# Tuning a minibinder against a lipoyl-binding domain

The target, from a lipoyl-binding domain-containing protein of an Actinomycetes bacterium: MASLIEHGEDLLVPERMIVAPGVGVFRTIGLNENSKLEAGQTVGMLDGPGTSVPIVSPFSGNLTSIIVEDGERLREGQPVAWLRVN

The starting design, a helical minibinder of 72 residues: NNYPEYEEKEKYLKIIRRMGEAWIKQYRMAAEFNGDEKAAEFVPKLTKLMNETTDLDEFWEAVEAARKALAQ

Folding the sequences together gives this model.
């Protein structure tokens, strides 16, 4: 059985899910699949009435996919993207 | 109410499947790589619900229930 992750890490899952920090409308910032991200880097914006909140990656890694579309209304905790962590 | 619902229903199904695939992927990885047997039990349950429901709120509630059960 082949594993797609590295051994020897505290966290064994090969990818982490980036979720929306709150309710709002997703606005792309032009990142594509396989973009390299640093911890704290913005992956998209969450727009609300008079507000704009960055959706940030808590980890360094590679963005393997963005799951939501520009203009989509998101719920708090909704999956936004997958990140392959180092 | 389902009118004018063809496009709206297709949007909900797309969102449900996308969310479902993301959460199922997370749980499958936990089962395989962390040996989490509880996560392995939720994979078929969430897969079934994803295929049967057209209500995003209902599916989201089921996902939250699974997350809480697994966090214990």
């Amino acid at each position: 059985m082949a594993s797609l992750i590295e051994h020897g890490e505290d966290l064994l899952v090969p990818e982490r899910m980036i979720v929306a920090p709150g309710v709002g409308v997703f606005r792309t910032i032009g990142l594509n699949e396989n973009s390299k991200l640093e911890a704290g880097q913005t992956v998209g914006m969450l727009d609300g009435p008079g507000t704009s909140v960055p959706i940030v990656s808590p980890f360094s890694g590679n963005l393997t996919s963005i799951i939501v579309e520009d203009g989509e209304r998101l719920r708090e905790g909704q999956p936004v993207a997958w990140l392959r962590v180092n | 109410n389902n009118y004018p619902e063809y496009e709206e229903k297709e949007k909900y199904l797309k969102i449900i499947r996308r969310m479902g695939e993301a959460w199922i992927k997370q749980y499958r990885m936990a089962a395989e790589f962390n040996g989490d047997e509880k996560a392995a039990e939720f994979v078929p349950k969430l897969t079934k619900l994803m295929n049967e429901t057209t209500d995003l709120d209902e599916f989201w509630e089921a996902v939250e229930a699974a997350r809480k059960a697994l966090a214990q």

The site combines target strand residues E15, M17, E72 and W82 with loops around P14, I67 and R75 to P79. The binder's first helix lies across it, while its third meets the R75 loop. Every structure and every effect on binding described here is computed rather than measured.

Each mutant is built on the working design, the best so far, and compared with it. Residues belong to the binder unless marked as the target's.

## 1. A22->L and D57->Y

A22 packs against target P79 and W82, and D57 forms a salt bridge with target R75. Per the model, the pair probably impairs recognition. No reliable pose emerges. Leucine may crowd a snug spot, and tyrosine gives up a charge pair, but their effects cannot be separated.

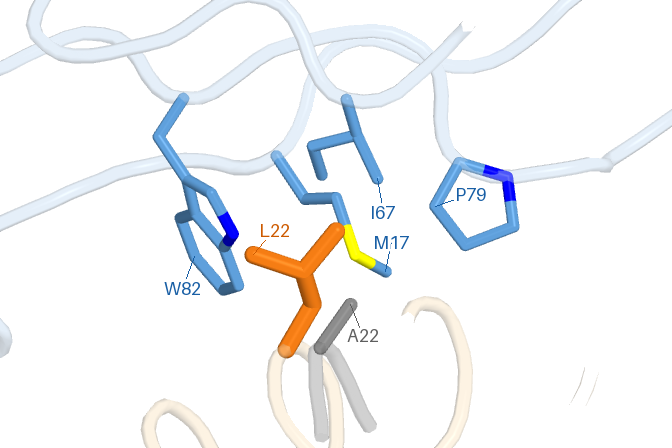
A22->L overlaid on the earlier pose near target P79 and W82, with the old side chain gray, the new one orange and target residues blue. In every panel, a dashed line is a polar contact in that particular model; the discussion ignores those that don't recur across predictions.

## 2. K14->F and A22->L

K14 pairs with target E69, while A22 rests on target P79 and W82. I'd call this mutant a predicted loser for binding. Its placement is uncertain too. Phenylalanine cannot replace the salt bridge, and leucine is again a suspect.

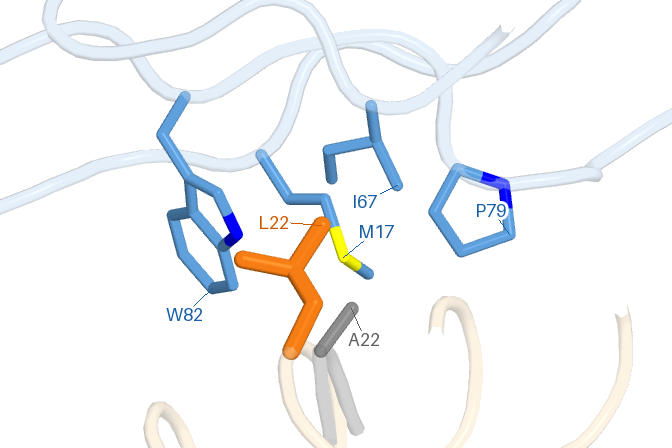
A22->L overlaid on the earlier pose, beside target M17, I67, P79 and W82.

## 3. R18->N and D57->Y

R18 packs on target I67, hydrogen-bonds to its backbone and pairs with target E72. D57 pairs with target R75. Scored against the target, the mutant shows a predicted loss in affinity. The model cannot dock it confidently, perhaps because both charged anchors are gone.

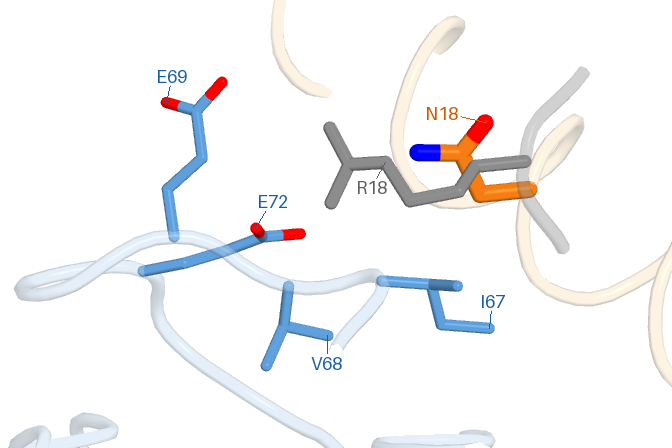
R18->N near target I67, V68, E69 and E72.

## 4. Q26->H and F33->Y

Q26 only grazes target M17 and W82, and F33 lies against target L12 and P14. Carrying these mutations, the binder is predicted to be stronger than the working design. H26 now packs on target M17, and Y33 on target V13 and P14. Histidine's flat ring may cover methionine better than glutamine does, though either mutation could be responsible. Both are kept.

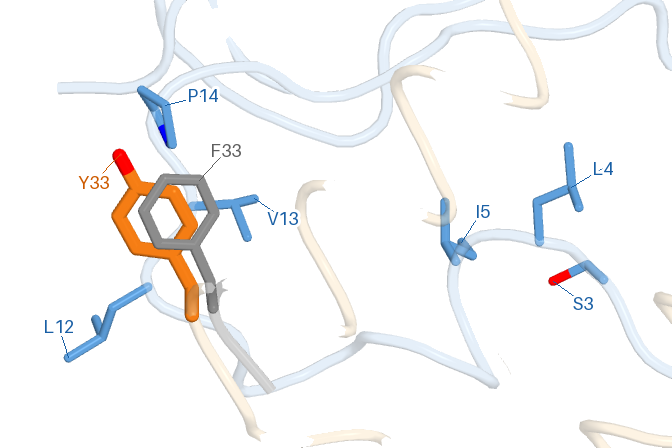
F33->Y beside target L12, V13 and P14.

## 5. A22->V and W60->H

A22 touches target P79, and W60 spreads across the target loop from R75 to Q78. The computed interface is far worse than the working design's. No dependable pose is found. Histidine offers less surface than tryptophan, and branched valine may fit poorly at 22.

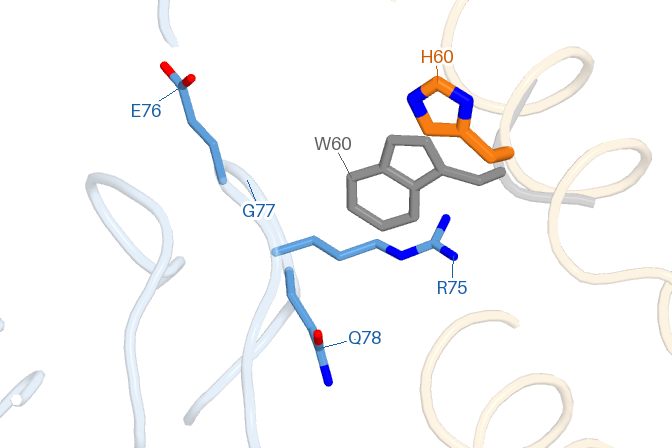
W60->H overlaid on the earlier pose, along target R75 to Q78.

## 6. R67->P and L70->A

R67 has no lasting target contact, and L70 touches target H7. Per the model, these mutations probably leave recognition intact. Neither new residue engages the target, so the H7 contact appears dispensable. With no gain, the working design stays.

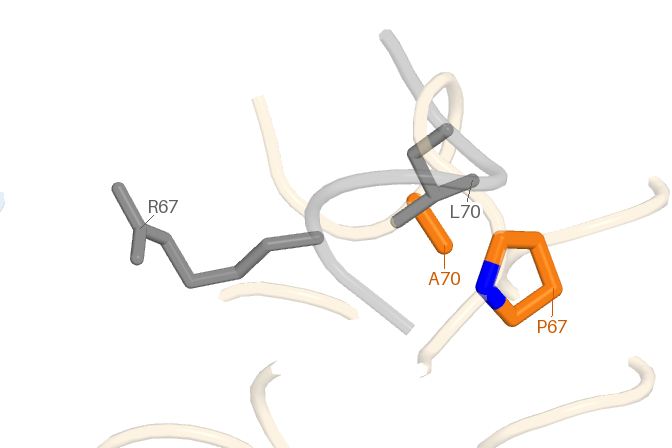
R67->P and L70->A, with the old binder overlaid on the new pose and no target residue close enough to draw.

## 7. W23->Y and E64->D

W23 packs on target M17 and P79, while E64 makes no steady contact. I'd call the pair a predicted winner for binding. Y23 retains the packing and adds a hydrogen bond to the target G77 backbone. D64 stays off the target, but R67 gains a salt bridge with target E76. Tyrosine's hydroxyl is a plausible contributor, though it is not tested alone. Both mutations carry forward.

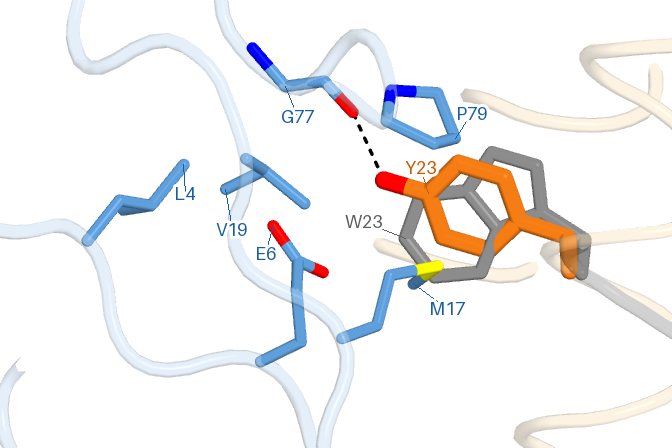
W23->Y among target M17, V19, G77 and P79.

## 8. K25->W, H26->T and N34->L

K25 pairs with target E15 and packs on target W82. H26 covers target M17, and N34 brushes target L12 and V13. This mutant shows a large predicted loss in affinity. It has no trustworthy pose. Trading lysine's charge for bulk and removing the histidine ring could both be costly.

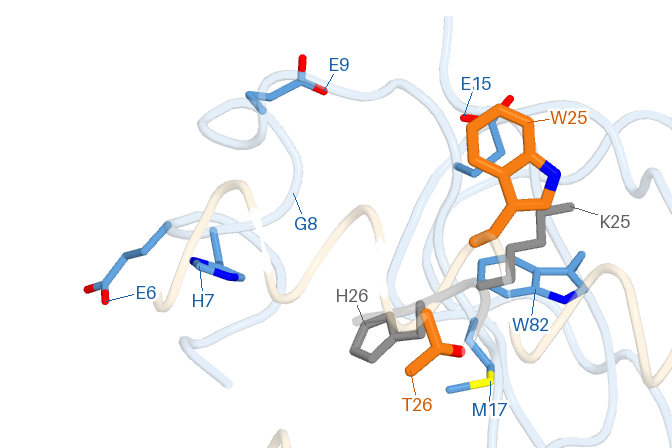
K25->W and H26->T near target E15, M17 and W82.

## 9. H26->S and R67->H

H26 packs on target M17, and R67 pairs with target E76. With these mutations, the binder is expected to be weaker than the working design. The pose shifts: S26 hardly reaches target M17 and W82, H67 meets target M1, and N34 picks up target D10. These new contacts apparently do not repay the lost packing and salt bridge.

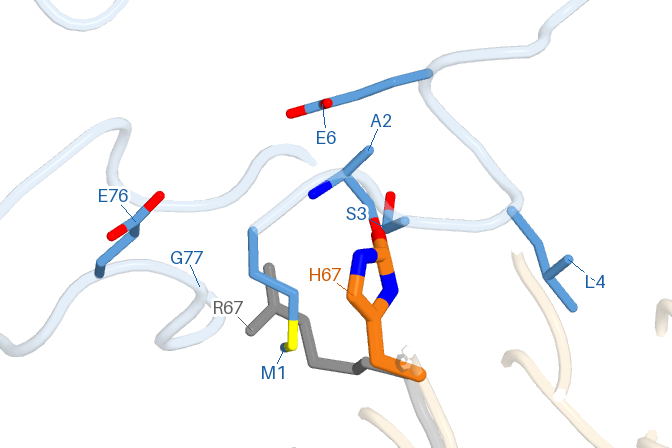
R67->H near target M1, E76 and G77.

## 10. A22->F, D36->H and L70->Y

A22 sits against target P79 and W82, whereas D36 and L70 have no stable contact. The modelled interface is far poorer than the working design's. No convincing pose results. Since only A22 was in steady contact, crowding by phenylalanine is the simplest inference.

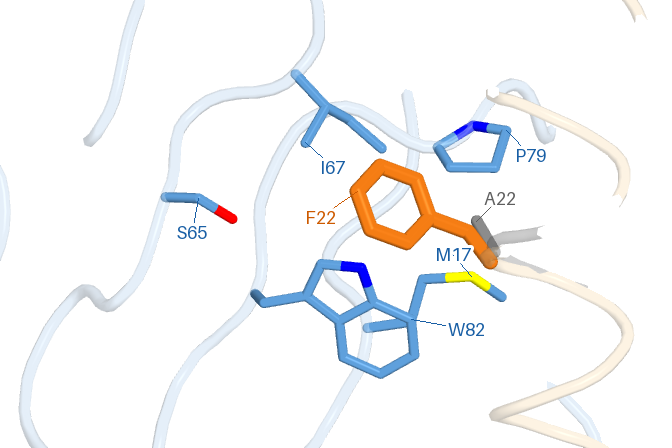
A22->F overlaid on the earlier pose, among target M17, I67, P79 and W82.

## 11. K25->P, A30->Q and D36->A

K25 engages target E15 and W82, while A30 and D36 hold nothing steadily. Per the model, the trio probably impairs recognition severely. P25 and A36 make no lasting contact, and Q30 skims target D10 and L11. The binder shifts, pulling M29 and Y33 off target P14 and R67 off target E76. Proline removes a charge and may also distort the helix.

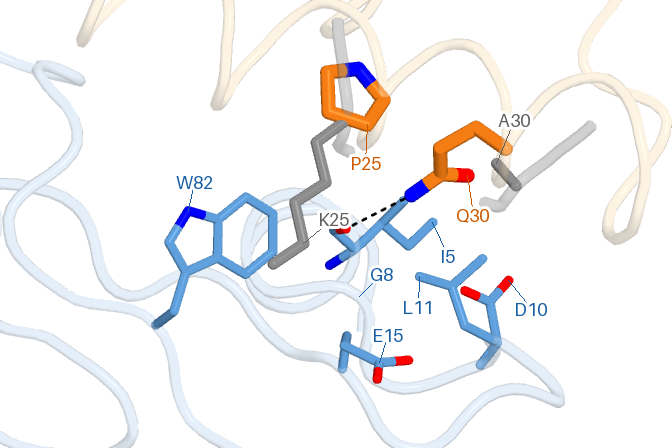
K25->P and A30->Q near target D10, L11, E15 and W82.

## 12. A22->L and R67->N

A22 contacts target P79 and W82, and R67 pairs with target E76. I'd call this a heavy loser for predicted binding. The pose is unresolved. Asparagine forfeits the salt bridge, and leucine's poor showing with different partners increasingly suggests limited room at 22.

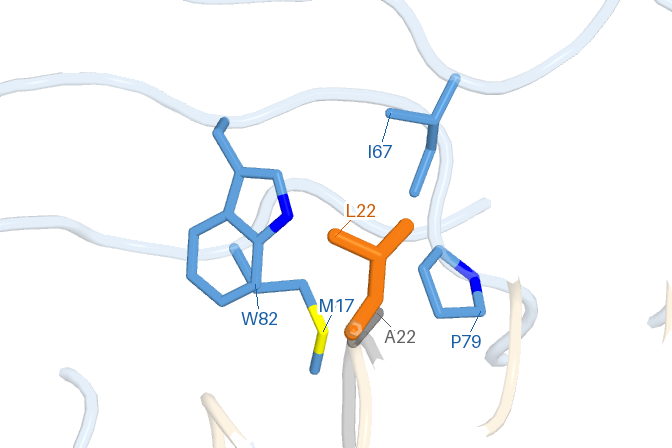
A22->L overlaid on the earlier pose, facing target P79 and W82.

## 13. R18->A and A22->L

R18 holds target I67, V68 and E72, one helical turn from where A22 meets target P79 and W82. The mutant shows a steep drop in computed affinity. It finds no reliable placement, plausibly because it loses an anchor and crowds the neighboring spot at once.

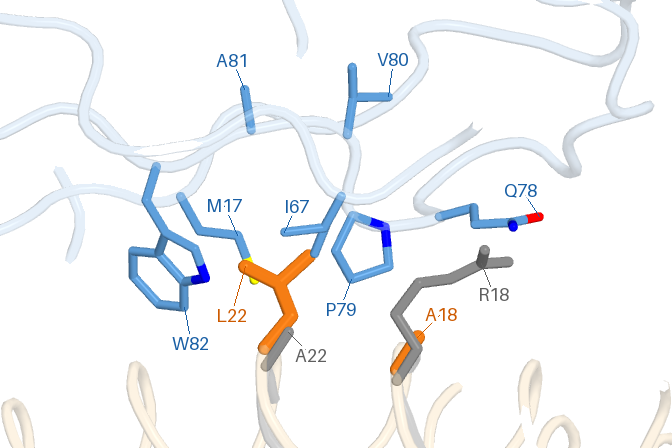
R18->A and A22->L overlaid on the earlier pose, near target I67, P79 and W82.

## 14. R18->S and L70->I

R18 supplies packing, a backbone hydrogen bond and the salt bridge to target E72. L70 has no regular partner. Carrying this pair, the binder is predicted to be weaker. S18 scarcely touches target I67, and I70 remains unengaged. The loss probably reflects arginine's reach and charge, which serine, alanine and asparagine all lack.

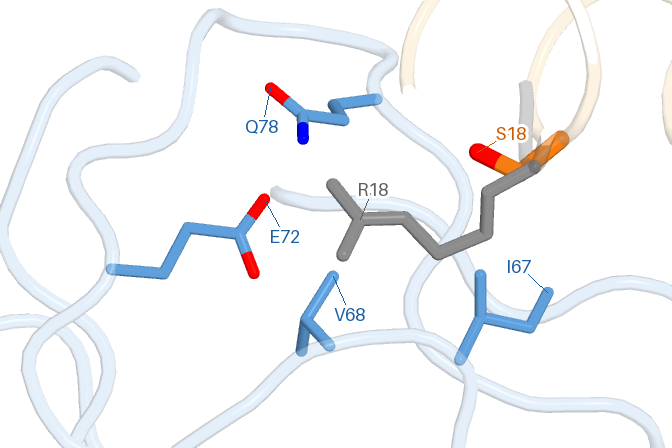
R18->S near target I67, V68 and E72.

## 15. M19->Q and D36->E

M19 packs on target P79, and D36 makes no steady contact. The computed interface falls below the working design's. Q19 packs on target Q78 and P79 and hydrogen-bonds to the latter's backbone, while E36 stays free. But the pose moves. I15 gains target E72 and D64 pairs with target R75, while A22 loses target P79, D57 loses target R75 and W60 loses target G77. A new hydrogen bond may not be worth unseating established contacts.

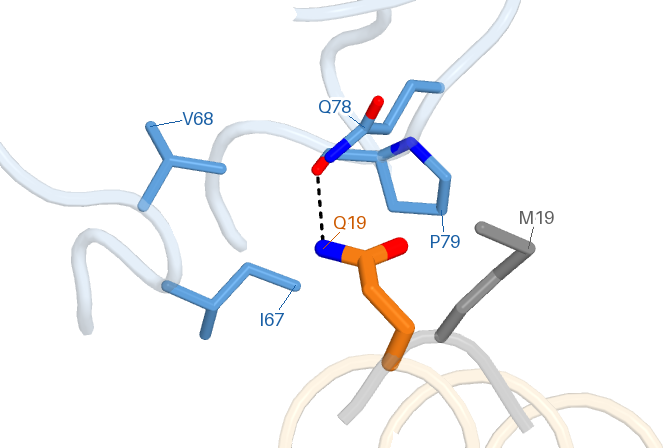
M19->Q beside target Q78 and P79.

## 16. I15->Y, H26->N and A39->L

I15 grazes target E72, H26 packs on target M17, and A39 has no stable contact. Per the model, this combination probably impairs recognition. Y15 packs on target E72, N26 on target M17 and W82, and L39 on nothing. R67 loses its salt bridge to target E76, but otherwise the contacts explain little.

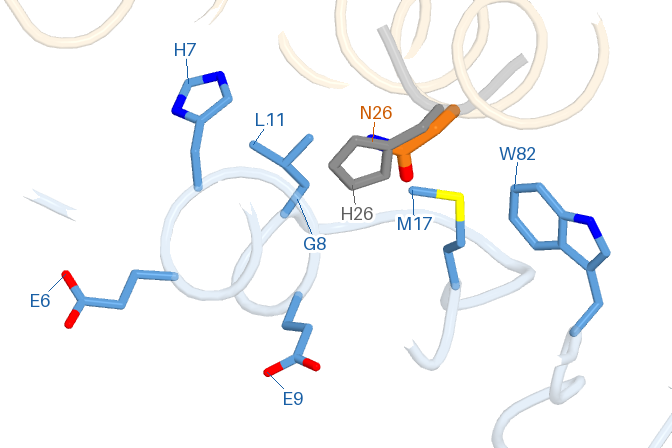
H26->N near target M17 and W82.

## 17. M19->I, A22->S and M29->L

M19 touches target P79, A22 target P79 and W82, and M29 target P14, E15 and W82. I'd call the trio a predicted winner for binding. I19 packs on target Q78 and P79, and L29 on target V13 and E15. S22 keeps alanine's contacts and adds a hydrogen bond to target W82. Serine seems small enough to fit where larger side chains may not, although the credit cannot be divided. All three are kept.

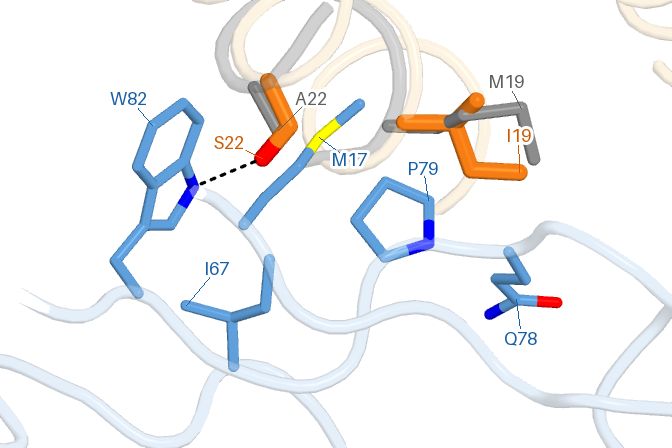
M19->I and A22->S beside target Q78, P79 and W82.

## 18. Y23->D and L29->F

Y23 packs on target M17 and P79 and hydrogen-bonds to the target G77 backbone. L29 lies on target V13 and E15. This mutant shows a large loss in predicted affinity. The model settles on no clear pose. Aspartate likely puts a charge against a nonpolar patch, and phenylalanine may be too bulky.

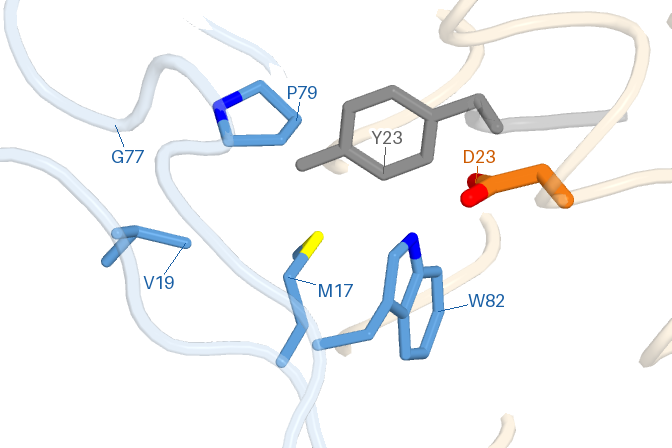
Y23->D overlooking target M17, G77 and P79.

## 19. N34->Q and A65->I

N34 only brushes target L12 and V13, and A65 has no lasting contact. With these mutations, the binder is predicted to be stronger than the working design. Q34 packs on target V13, perhaps thanks to its extra methylene, while I65 stays off the target. Y33 also gains target L11, and R67 hydrogen-bonds to the target E76 backbone. Both mutations are kept, their separate effects unknown.

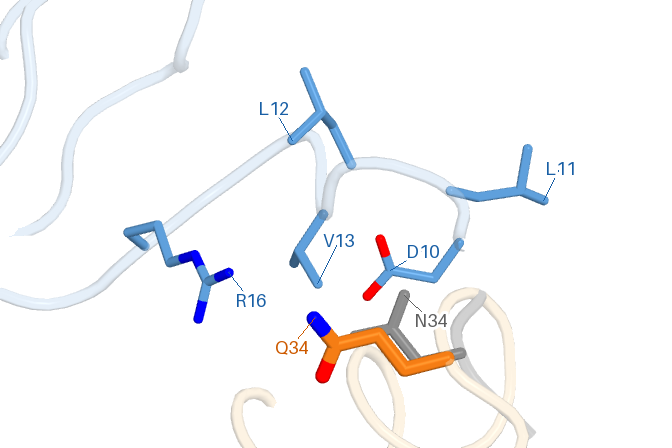
N34->Q near target L11, L12 and V13.

## What the target wants

Mutant 19 is the best design overall, with a confidently modelled interface and far better predicted binding than the start: NNYPEYEEKEKYLKIIRRIGESYIKHYRLAAEYQGDEKAAEFVPKLTKLMNETTDLDEFWEAVDIARKALAQ

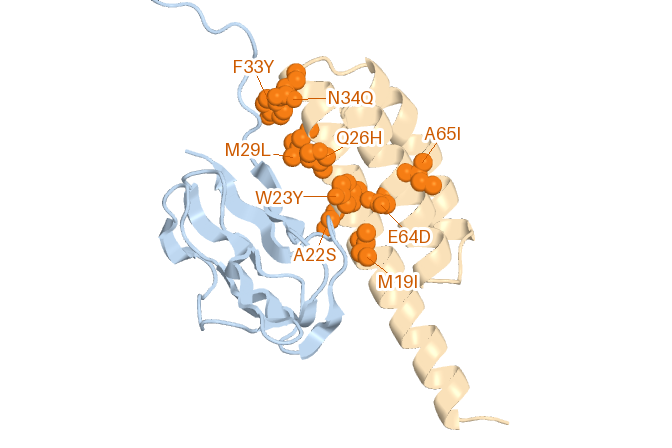
The final complex, with the target pale blue, the binder pale orange and side chains that differ from the start as orange spheres.

The predictions favor a close fit over the target's nonpolar M17, P79 and W82 patch: hydrophobic I19, a small residue at 22 such as hydrogen-bonding serine, a tyrosine at 23 that reaches the target G77 backbone, and a histidine ring at 26. Further along, L29, Y33 and Q34 cover the target stretch from L11 to E15, while L56 and the broad ring of W60 rest on the target's R75 loop.

Around this packing, they favor complementary charges: R18 for target E72, K25 for target E15 and D57 for target R75. R67 adds a polar contact with target E76.

They disfavor leucine, valine or phenylalanine at 22, shorter side chains at 18, 26 and 60, aspartate at 23, and proline or tryptophan at 25. Because every mutant combines mutations, these preferences remain inferences, best supported where the pattern recurs, at 18, 22 and 26.